The target was a luciferase-like domain-containing protein.

Target sequence: MNTEKISFGVNLSVDDYGDCGKFASVAEDLGFDRVCTGEHVMDGNPPRPTIMTIPAMAAAAGATQRIRVMTGIVIAPLYHPVMLAKLVASLDIVSNGRLDFGIGISGQRGTKVEFDALDIPVSSRGRRTDEMLELMKRLWTEDHVTHSGRYFNVEDVTLLPKPHQTPSPPIWVAGRSEAAMRRAIVHGNGWYPYLFTVRRLKATNEQIVSIANEMGKDLSGFHWGLNQPTAISLDSKAALDSAIRNVGQRYVTAERSAEDIAKALCVTGTPEECIRSIEERVETGVKEINFGFLSDTPDEMYRQMELFSEEVMPHFKHN

Starting minibinder: GRVTVIIRDDDGDDDDESSLKRVTVTESMYEAYLANPDISAWEMFSIFRDLAPELVTFKNANS

Predicted structure:
């Protein structure tokens, strides 16, 4: 079962954002392949503090030598493409080519607040993002770019420096639907789903292959990603209780208990239980997994990272 | 009881009729959606379909 190479990311989780570098250094020392975080301009109701992913990943890159840093995800349509292209190139250079550029277009109920505050129409965010990615790729690879598009216009622009990675950092696309899958195939280099069951992962990965075949698009080198909520403990009940509190309760219905939901959406349990759950996901074709450790405290989160590094990761790296 | 609503695909554009879906769920599922004000209908009902596919249908709103 372990004949395929997989990579292990970890989602940033800190009480003090000044600790982004420390977190990344610990993840690197434990042998994780990637550190990742998302972003919101405004988050939550009631509001809670968050920072943007590009500064966080810059701090992570500066504190480390080998671990990759991933924007997972940048809410692309909240940015101007020239500015975002410059930020991405800058982060790729300062990380010495360790950037994975994850993007999405946001789909939460609170999404409109961010778009309104920035005076950006929410209604065209998909097509806007597609145009943005086309323009950014040109800015990263060409001099004297002239672009006259539906949403953006530039005349004779040369963006320097170009990214460290050629032709650009890998572009991972998040989402849940066919529109996002097509964006990943046409404009990106990878897929990055969140809160998918194993059944949905399999079905969606097969659908992406089918769509790419219809387009004549080659998926060699495509990043088959996953954002995976995870709770690991030597005490199986403690792990499950954490997954229930942090994920399962959101979706409880008369038809499904919070426990059943947590088991369906999370990797949870002892190291052995987590290994089997990860194997199920790898069997769908997923190869690059960012684990979000569900914890109430930084100490509990670091303890989970240590246990995962010691007891889970070796299973997938020995074969 | 069942509840049928028209919702929009979170990854689509508002002016694209193909982004509109007619979704049928149980009353309990609809109540869970109402109780979670931060989670979009698309996310919530897509997850419910994955968990209980016999109880949830998605159709194009105009097909």
């Amino acid at each position: 079962m372990n004949t395929e190479k997989i990579s292990f990311g970890v989602n940033l989780s800190v009480d003090d954002y000044g600790d982004c570098g420390k977190f990344a250094s610990v993840a690197e020392d434990l042998g994780f392949d990637r550190v990742c975080t998302g972003e919101h301009v405004m988050d939550g109701n009631p509001p809670r503090p968050t920072i943007m992913t590009i500064p966080a990943m810059a701090a992570a890159a500066g504190a480390t030598q080998r671990i990759r840093v991933m924007t997972g995800i940048v809410i692309a349509p909240l940015y101007h493409p020239v500015m975002l292209a410059k930020l991405v190139a800058s982060l790729d250079i300062v990380s010495n080519g360790r950037l994975d550029f994850g993007i999405g277009i946001s789909g939460q109920r609170g999404t409109k607040v961010e778009f309104d505050a920035l005076d950006i129409p929410v209604s065209s965010r998909g097509r806007r993002t597609d145009e943005m990615l086309e323009l950014m790729k040109r800015l990263w690879t060409e001099d004297h770019v002239t672009h006259s598009g539906r949403y953006f216009n530039v005349e004779d622009v040369t963006l320097l420096p170009k990214p460290h990675q050629t032709p650009s950092p890998p572009i991972w696309v998040a989402g849940r639907s066919e529109a996002a899958m097509r964006r990943a195939i046409v404009h990106g280099n990878g897929w990055y789903p969140y809160l998918f069951t194993v059944r949905r992962l399999k079905a969606t990965n097969e659908q992406i292959v089918s769509i790419a075949n219809e387009m004549g698009k080659d998926l060699s080198g495509f990043h088959w990603g996953l954002n995976q909520p995870t709770a690991i403990s030597l005490d199986s009940k403690a792990a499950l209780d954490s997954a229930i509190r942090n994920v399962g309760q959101r979706y409880v219905t008369a038809e499904r208990s919070a426990e059943d939901i947590a088991k369906a959406l999370c990797v949870t349990g002892t190291p052995e239980e987590c290994i089997r759950s990860i194997e199920e996901r790898v069997e769908t074709g997923v190869k690059e997994i960012n684990f979000g450790f569900l914890s109430d405290t930084p100490d509990e989160m670091y303890r989970q990272m240590e246990l995962f590094s010691e007891e889970v990761m070796p299973h997938f790296k020995h074969n | 009881g069942r509840v049928t609503v028209i919702i929009r695909d979170d990854d689509g554009d508002d002016d694209d009729e193909s982004s509109l879906k007619r979704v049928t769920v149980t009353e309990s599922m609809y109540e869970a959606y109402l109780a979670n004000p931060d989670i979009s209908a698309w996310e919530m009902f897509s997850i419910f379909r994955d968990l209980a596919p016999e109880l949830v249908t998605f159709k194009n709103a105009n097909s």

All structures and binding changes were computed from predicted interfaces, and none was measured.

D9H+P53E was flagged for a large drop in predicted affinity. In the starting binder, loop residue D9 hydrogen-bonded to target S177, and P53, in another loop, rested against target R199. The variant could not be placed reliably on the target, so its contacts offered no explanation. The starting design remained the running best.

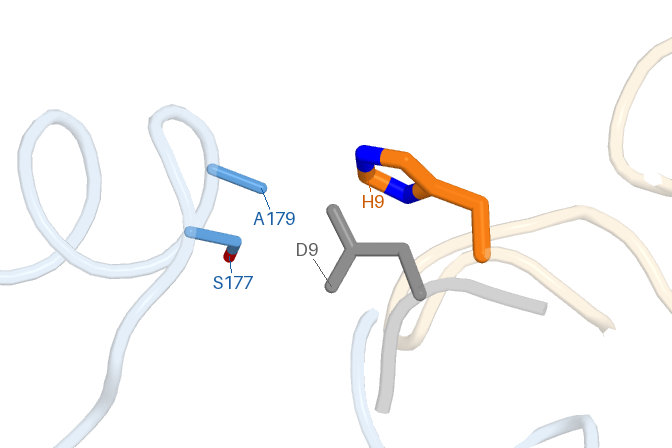
D9H near target S177 and A179, with the old side chain in gray, the new one in orange and target residues in blue. Here and below, any dashes link polar atoms that lie close in one sampled model; only those that persist from model to model count as bonds in the text.

Variant T26R+D50W was predicted to preserve affinity. On binder strand 2, R26 still touched target E255 but lacked the threonine's hydrogen bond. On helix 2, W50 kept the backbone bond to target R199 and extended its packing from R200 to R199 and A203. These changes may have offset each other, and neither substitution was retained.

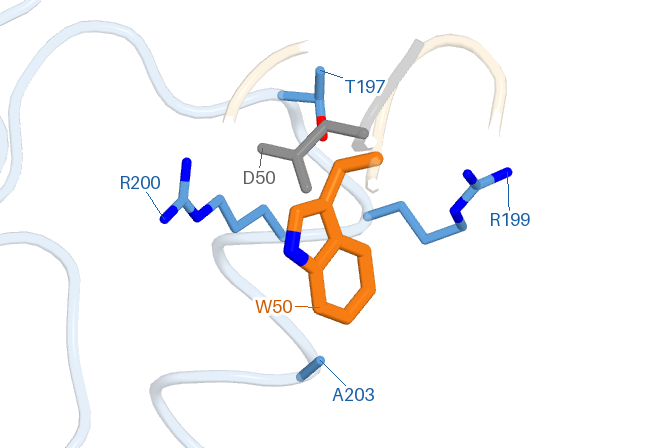
D50W beside target T197, R199, R200 and A203.

The computed verdict on M29Q+Y33L was that binding held steady. Within binder helix 1, Q29 settled against target T253, which methionine had only grazed, whereas L33 lost the tyrosine's backbone hydrogen bond and most of its packing with target R109. One contact was apparently traded for another, and the running best stood.

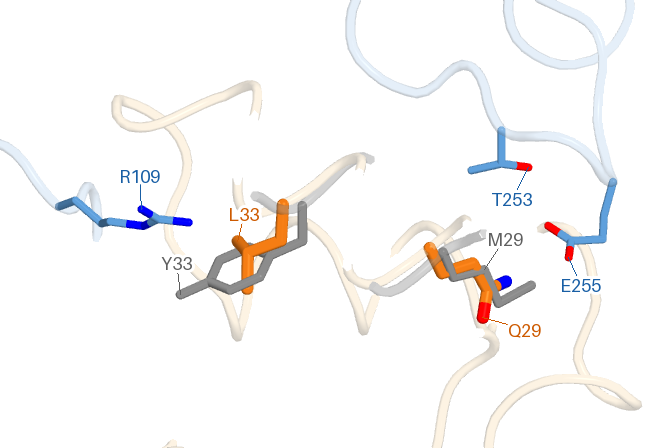
M29Q+Y33L with target R109, T253 and E255.

Against the target, D9R+I47E made for a worse predicted binder. E47 on helix 2 kept the isoleucine's contacts with target L195 and Y251 and added salt bridges to R176 and R200. However, binder R9 lost the hydrogen bond to target S177, and nearby binder D11 lost its bonds to the target backbone. An arginine may have unsettled this acidic loop, or a charge may have been costly beside hydrophobic residues. The pair was dropped.

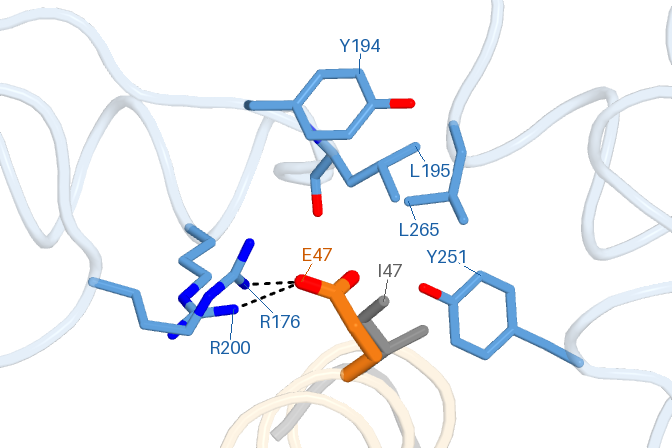
I47E among target R176, L195, R200 and Y251.

A32S+A52D was expected to improve binding. Both binder alanines had made little contact. The S32 hydroxyl on helix 1 could now hydrogen-bond to the backbone of target V252, and loop residue D52 formed a salt bridge with target R256. Together these polar contacts plausibly outweighed the lost packing of binder L51 against target I261. The variant became the running best.

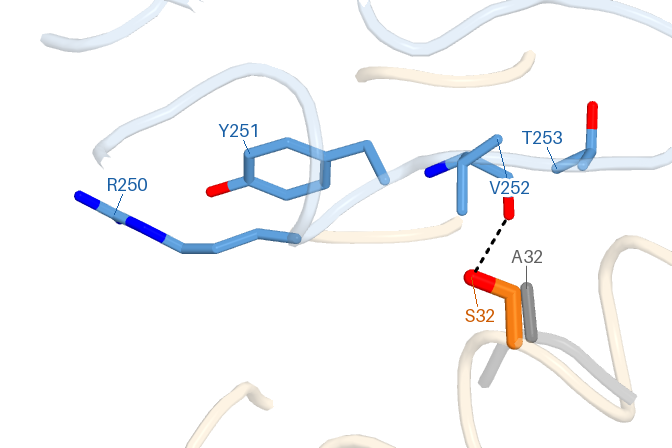
A32S alongside target R250, Y251, V252 and T253.

With P37L+I47M, the binder was predicted to hold the target less avidly. Loop residue L37 lost the proline's backbone hydrogen bond to target R109. On helix 2, M47 stayed against target Y251 but exchanged L195 for L265, while binder E43 and F48 lost contacts with Y251. The more rigid proline and branched isoleucine may have positioned this region better, and both were kept.

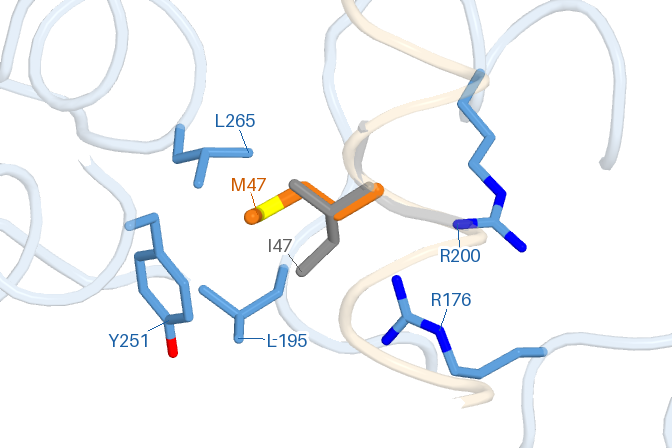
I47M with target L195, Y251 and L265.

S32E+L51F was flagged for lower predicted affinity. Binder E32 lay against target Y251 and V252 but gave up the serine's bond to the V252 backbone. On helix 2, F51 retained the leucine's backbone bond to target R256 and added packing with T197, R256, I261, A264 and L265. The extra contact may not have repaid the lost hydrogen bond, or the ring may itself have fitted poorly. Neither substitution was adopted.

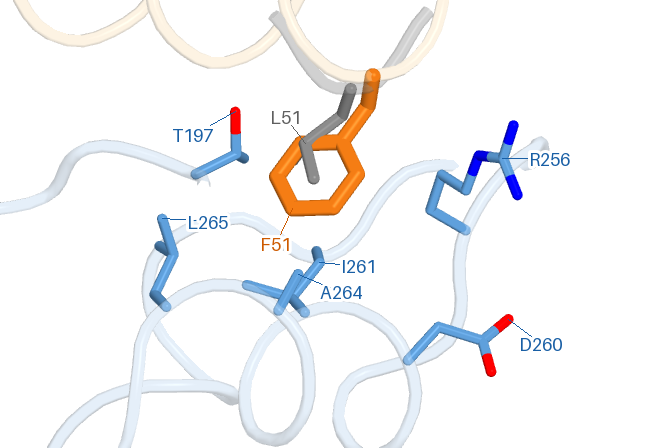
L51F amid target T197, R256, I261, A264 and L265.

Variant D14S+W42Y was modelled as affinity-preserving. Loop residue S14 touched target S123, as the aspartate had, and added a hydrogen bond between their backbones. On helix 2, Y42 lay against target R176 and S177 just as tryptophan had, suggesting that either aromatic ring could serve. New hydrogen bonds elsewhere brought no evident benefit, and the running best was unchanged.

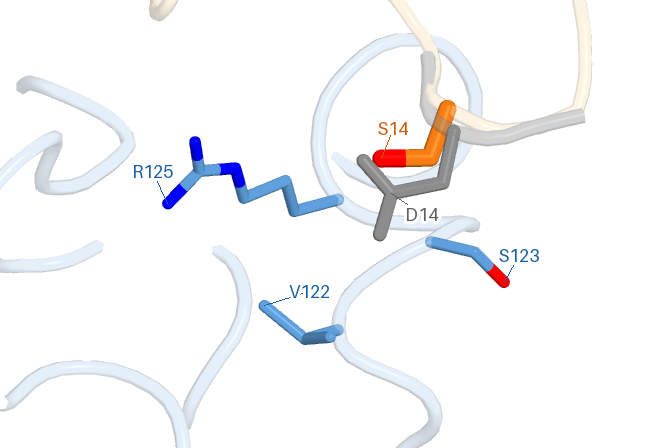
D14S next to target V122, S123 and R125.

For D9N+D52H, the computed verdict was worsened binding. Binder N9 preserved the hydrogen bond to target S177. H52 contacted target E255 and R256 without the aspartate's salt bridge, and binder D50 also lost its bridge to target R200. Removing negative charge opposite an arginine-rich surface was a likely cause, and the variant was set aside.

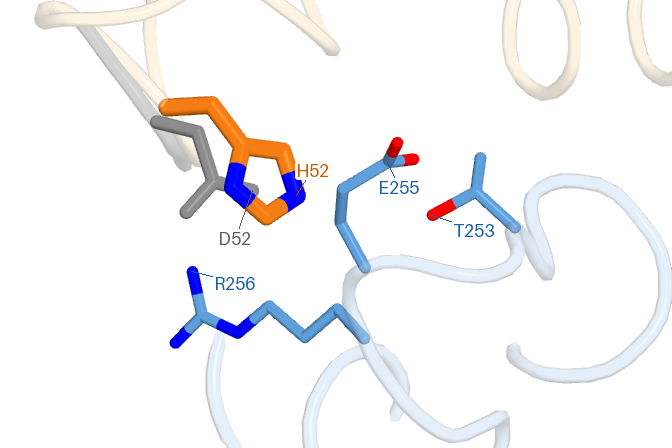
D52H facing target T253, E255 and R256.

D11L+L51P made for a far worse binder in the prediction. Binder D11 had hydrogen-bonded to target S177 and to the backbone of R176 and S177, while binder L51 had made a backbone bond to target R256. No reliable complex emerged, so new contacts could not be assessed. Leucine's lack of a polar side chain and proline's tendency to distort helices were both possible causes. The pair was discarded.

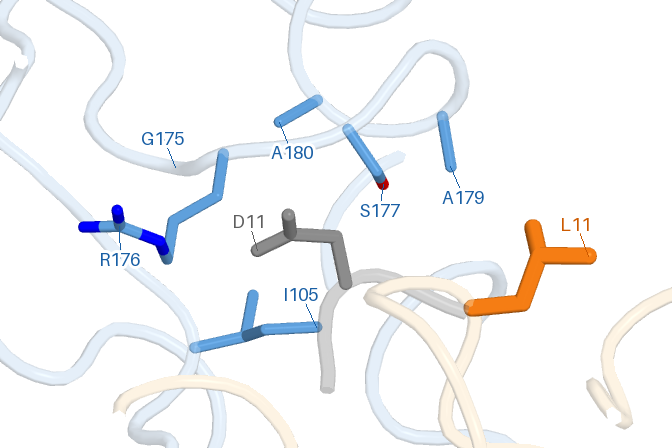
D11L, laid onto the running best's pose, near target G175, R176, S177 and A180.

I39D+S46D was expected to strengthen binding. Loop residue I39 had leaned against target R250 and Y251; D39 formed a salt bridge with the former and a hydrogen bond with the latter, keeping its backbone bond to target R109. On helix 2, S46 had scarcely reached target R176 and R200, whereas D46 formed salt bridges with both. Charge complementarity probably explained the gain, although the two contributions were not separated. Both substitutions joined the running best.

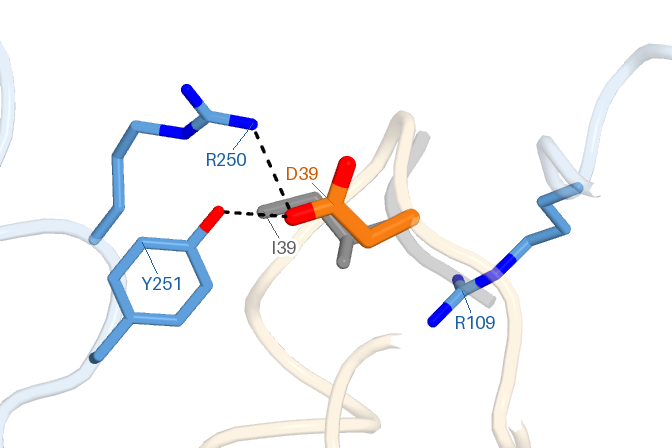
I39D with target R109, R250 and Y251.

With D10Q+D13Y, the binder was predicted to engage the target more avidly. In its acidic loop, Q10 packed against target G107, which D10 had only brushed. Y13 replaced a salt bridge to target R127 with packing across G126, R127 and D130 and a hydrogen bond to D130. Tyrosine may have suited this patch of mixed charge because its ring can lie along an arginine while its hydroxyl bonds to a carboxylate. Both substitutions were carried forward.

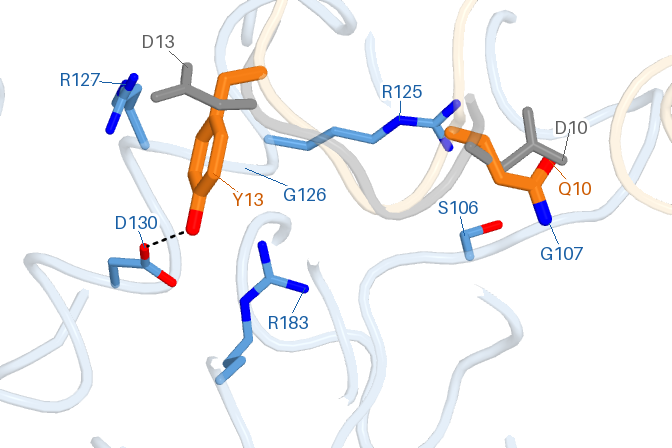
D10Q+D13Y beside target G107, G126, R127 and D130.

D15E+D38S was flagged for reduced predicted affinity. Both positions lay in binder loops. The longer E15 kept the salt bridge to target R127 but lost the one to R150. S38 touched target R109 but forfeited the aspartate's backbone bond to it and salt bridge to target R48. Binder Y33 and N36 also lost their bonds to R109. This thinner polar network probably accounted for the decline, and the variant was not kept.

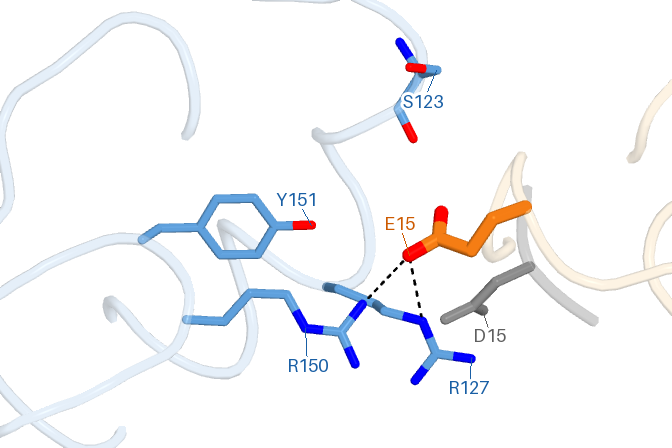
D15E near target S123, R127, R150 and Y151.

Variant D14S+D39V was modelled as affinity-lowering. Binder S14 kept its contact with target S123 and added a hydrogen bond to its backbone. V39 made only glancing contact with target R109, R250 and Y251, losing the aspartate's salt bridge and hydrogen bonds. Because D14S had been tolerated alongside W42Y, D39V was the likelier cause. The running best was retained.

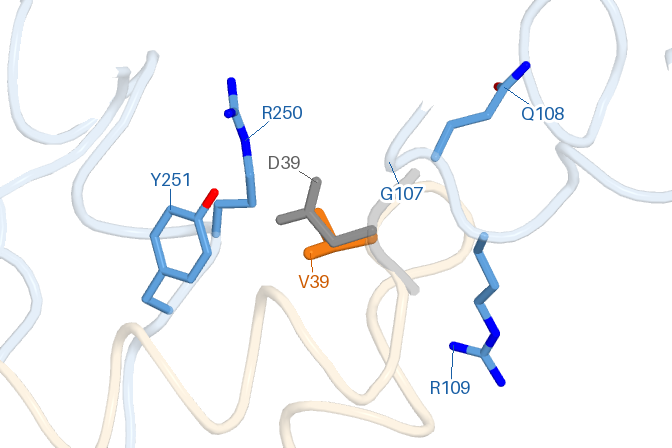
D39V opposite target R109, R250 and Y251.

The overall best design carried D10Q+D13Y+A32S+I39D+S46D+A52D. It had a confidently modelled interface and was predicted to bind far better than the starting design.

Final sequence: GRVTVIIRDQDGYDDDESSLKRVTVTESMYESYLANPDDSAWEMFDIFRDLDPELVTFKNANS

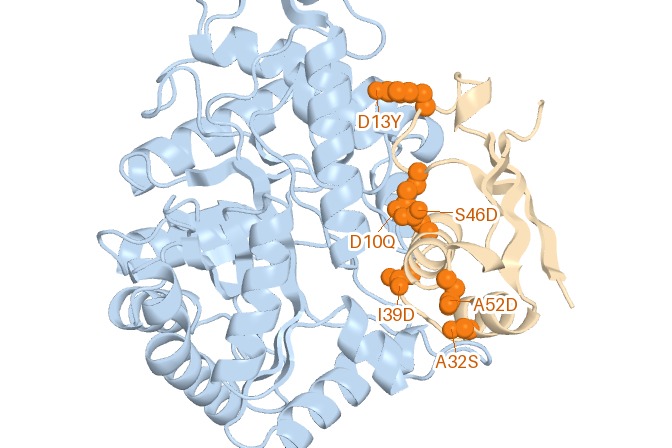
The whole final complex, with the target in pale blue, the binder in pale orange and side chains that differ from the start as orange spheres.

Overall, the predictions favored short acidic side chains facing the target's arginines: binder D39 at R250, D46 at R176 and R200, D52 at R256, D15 at R127 and R150, and D38 at R48. They also favored specific hydrogen bonds, from binder D9 and D11 to the target's S177 loop and from a small serine at binder position 32 to the target's V252 backbone. Acid was not preferred everywhere, since the neutral binder pair Q10 and Y13 did better than aspartates near target G107 and D130. Hydrophobic binder residues M44, I47, F48 and L51 covered the target patch formed by L195, Y251, I261 and L265.

The predictions argued against replacing binder D9 or D11, removing the acids at positions 38, 39 or 52, lengthening residues 15 or 32 to glutamate, and exchanging P37, I47 or L51. Because substitutions were always made in pairs, each of these single-position preferences remained an inference.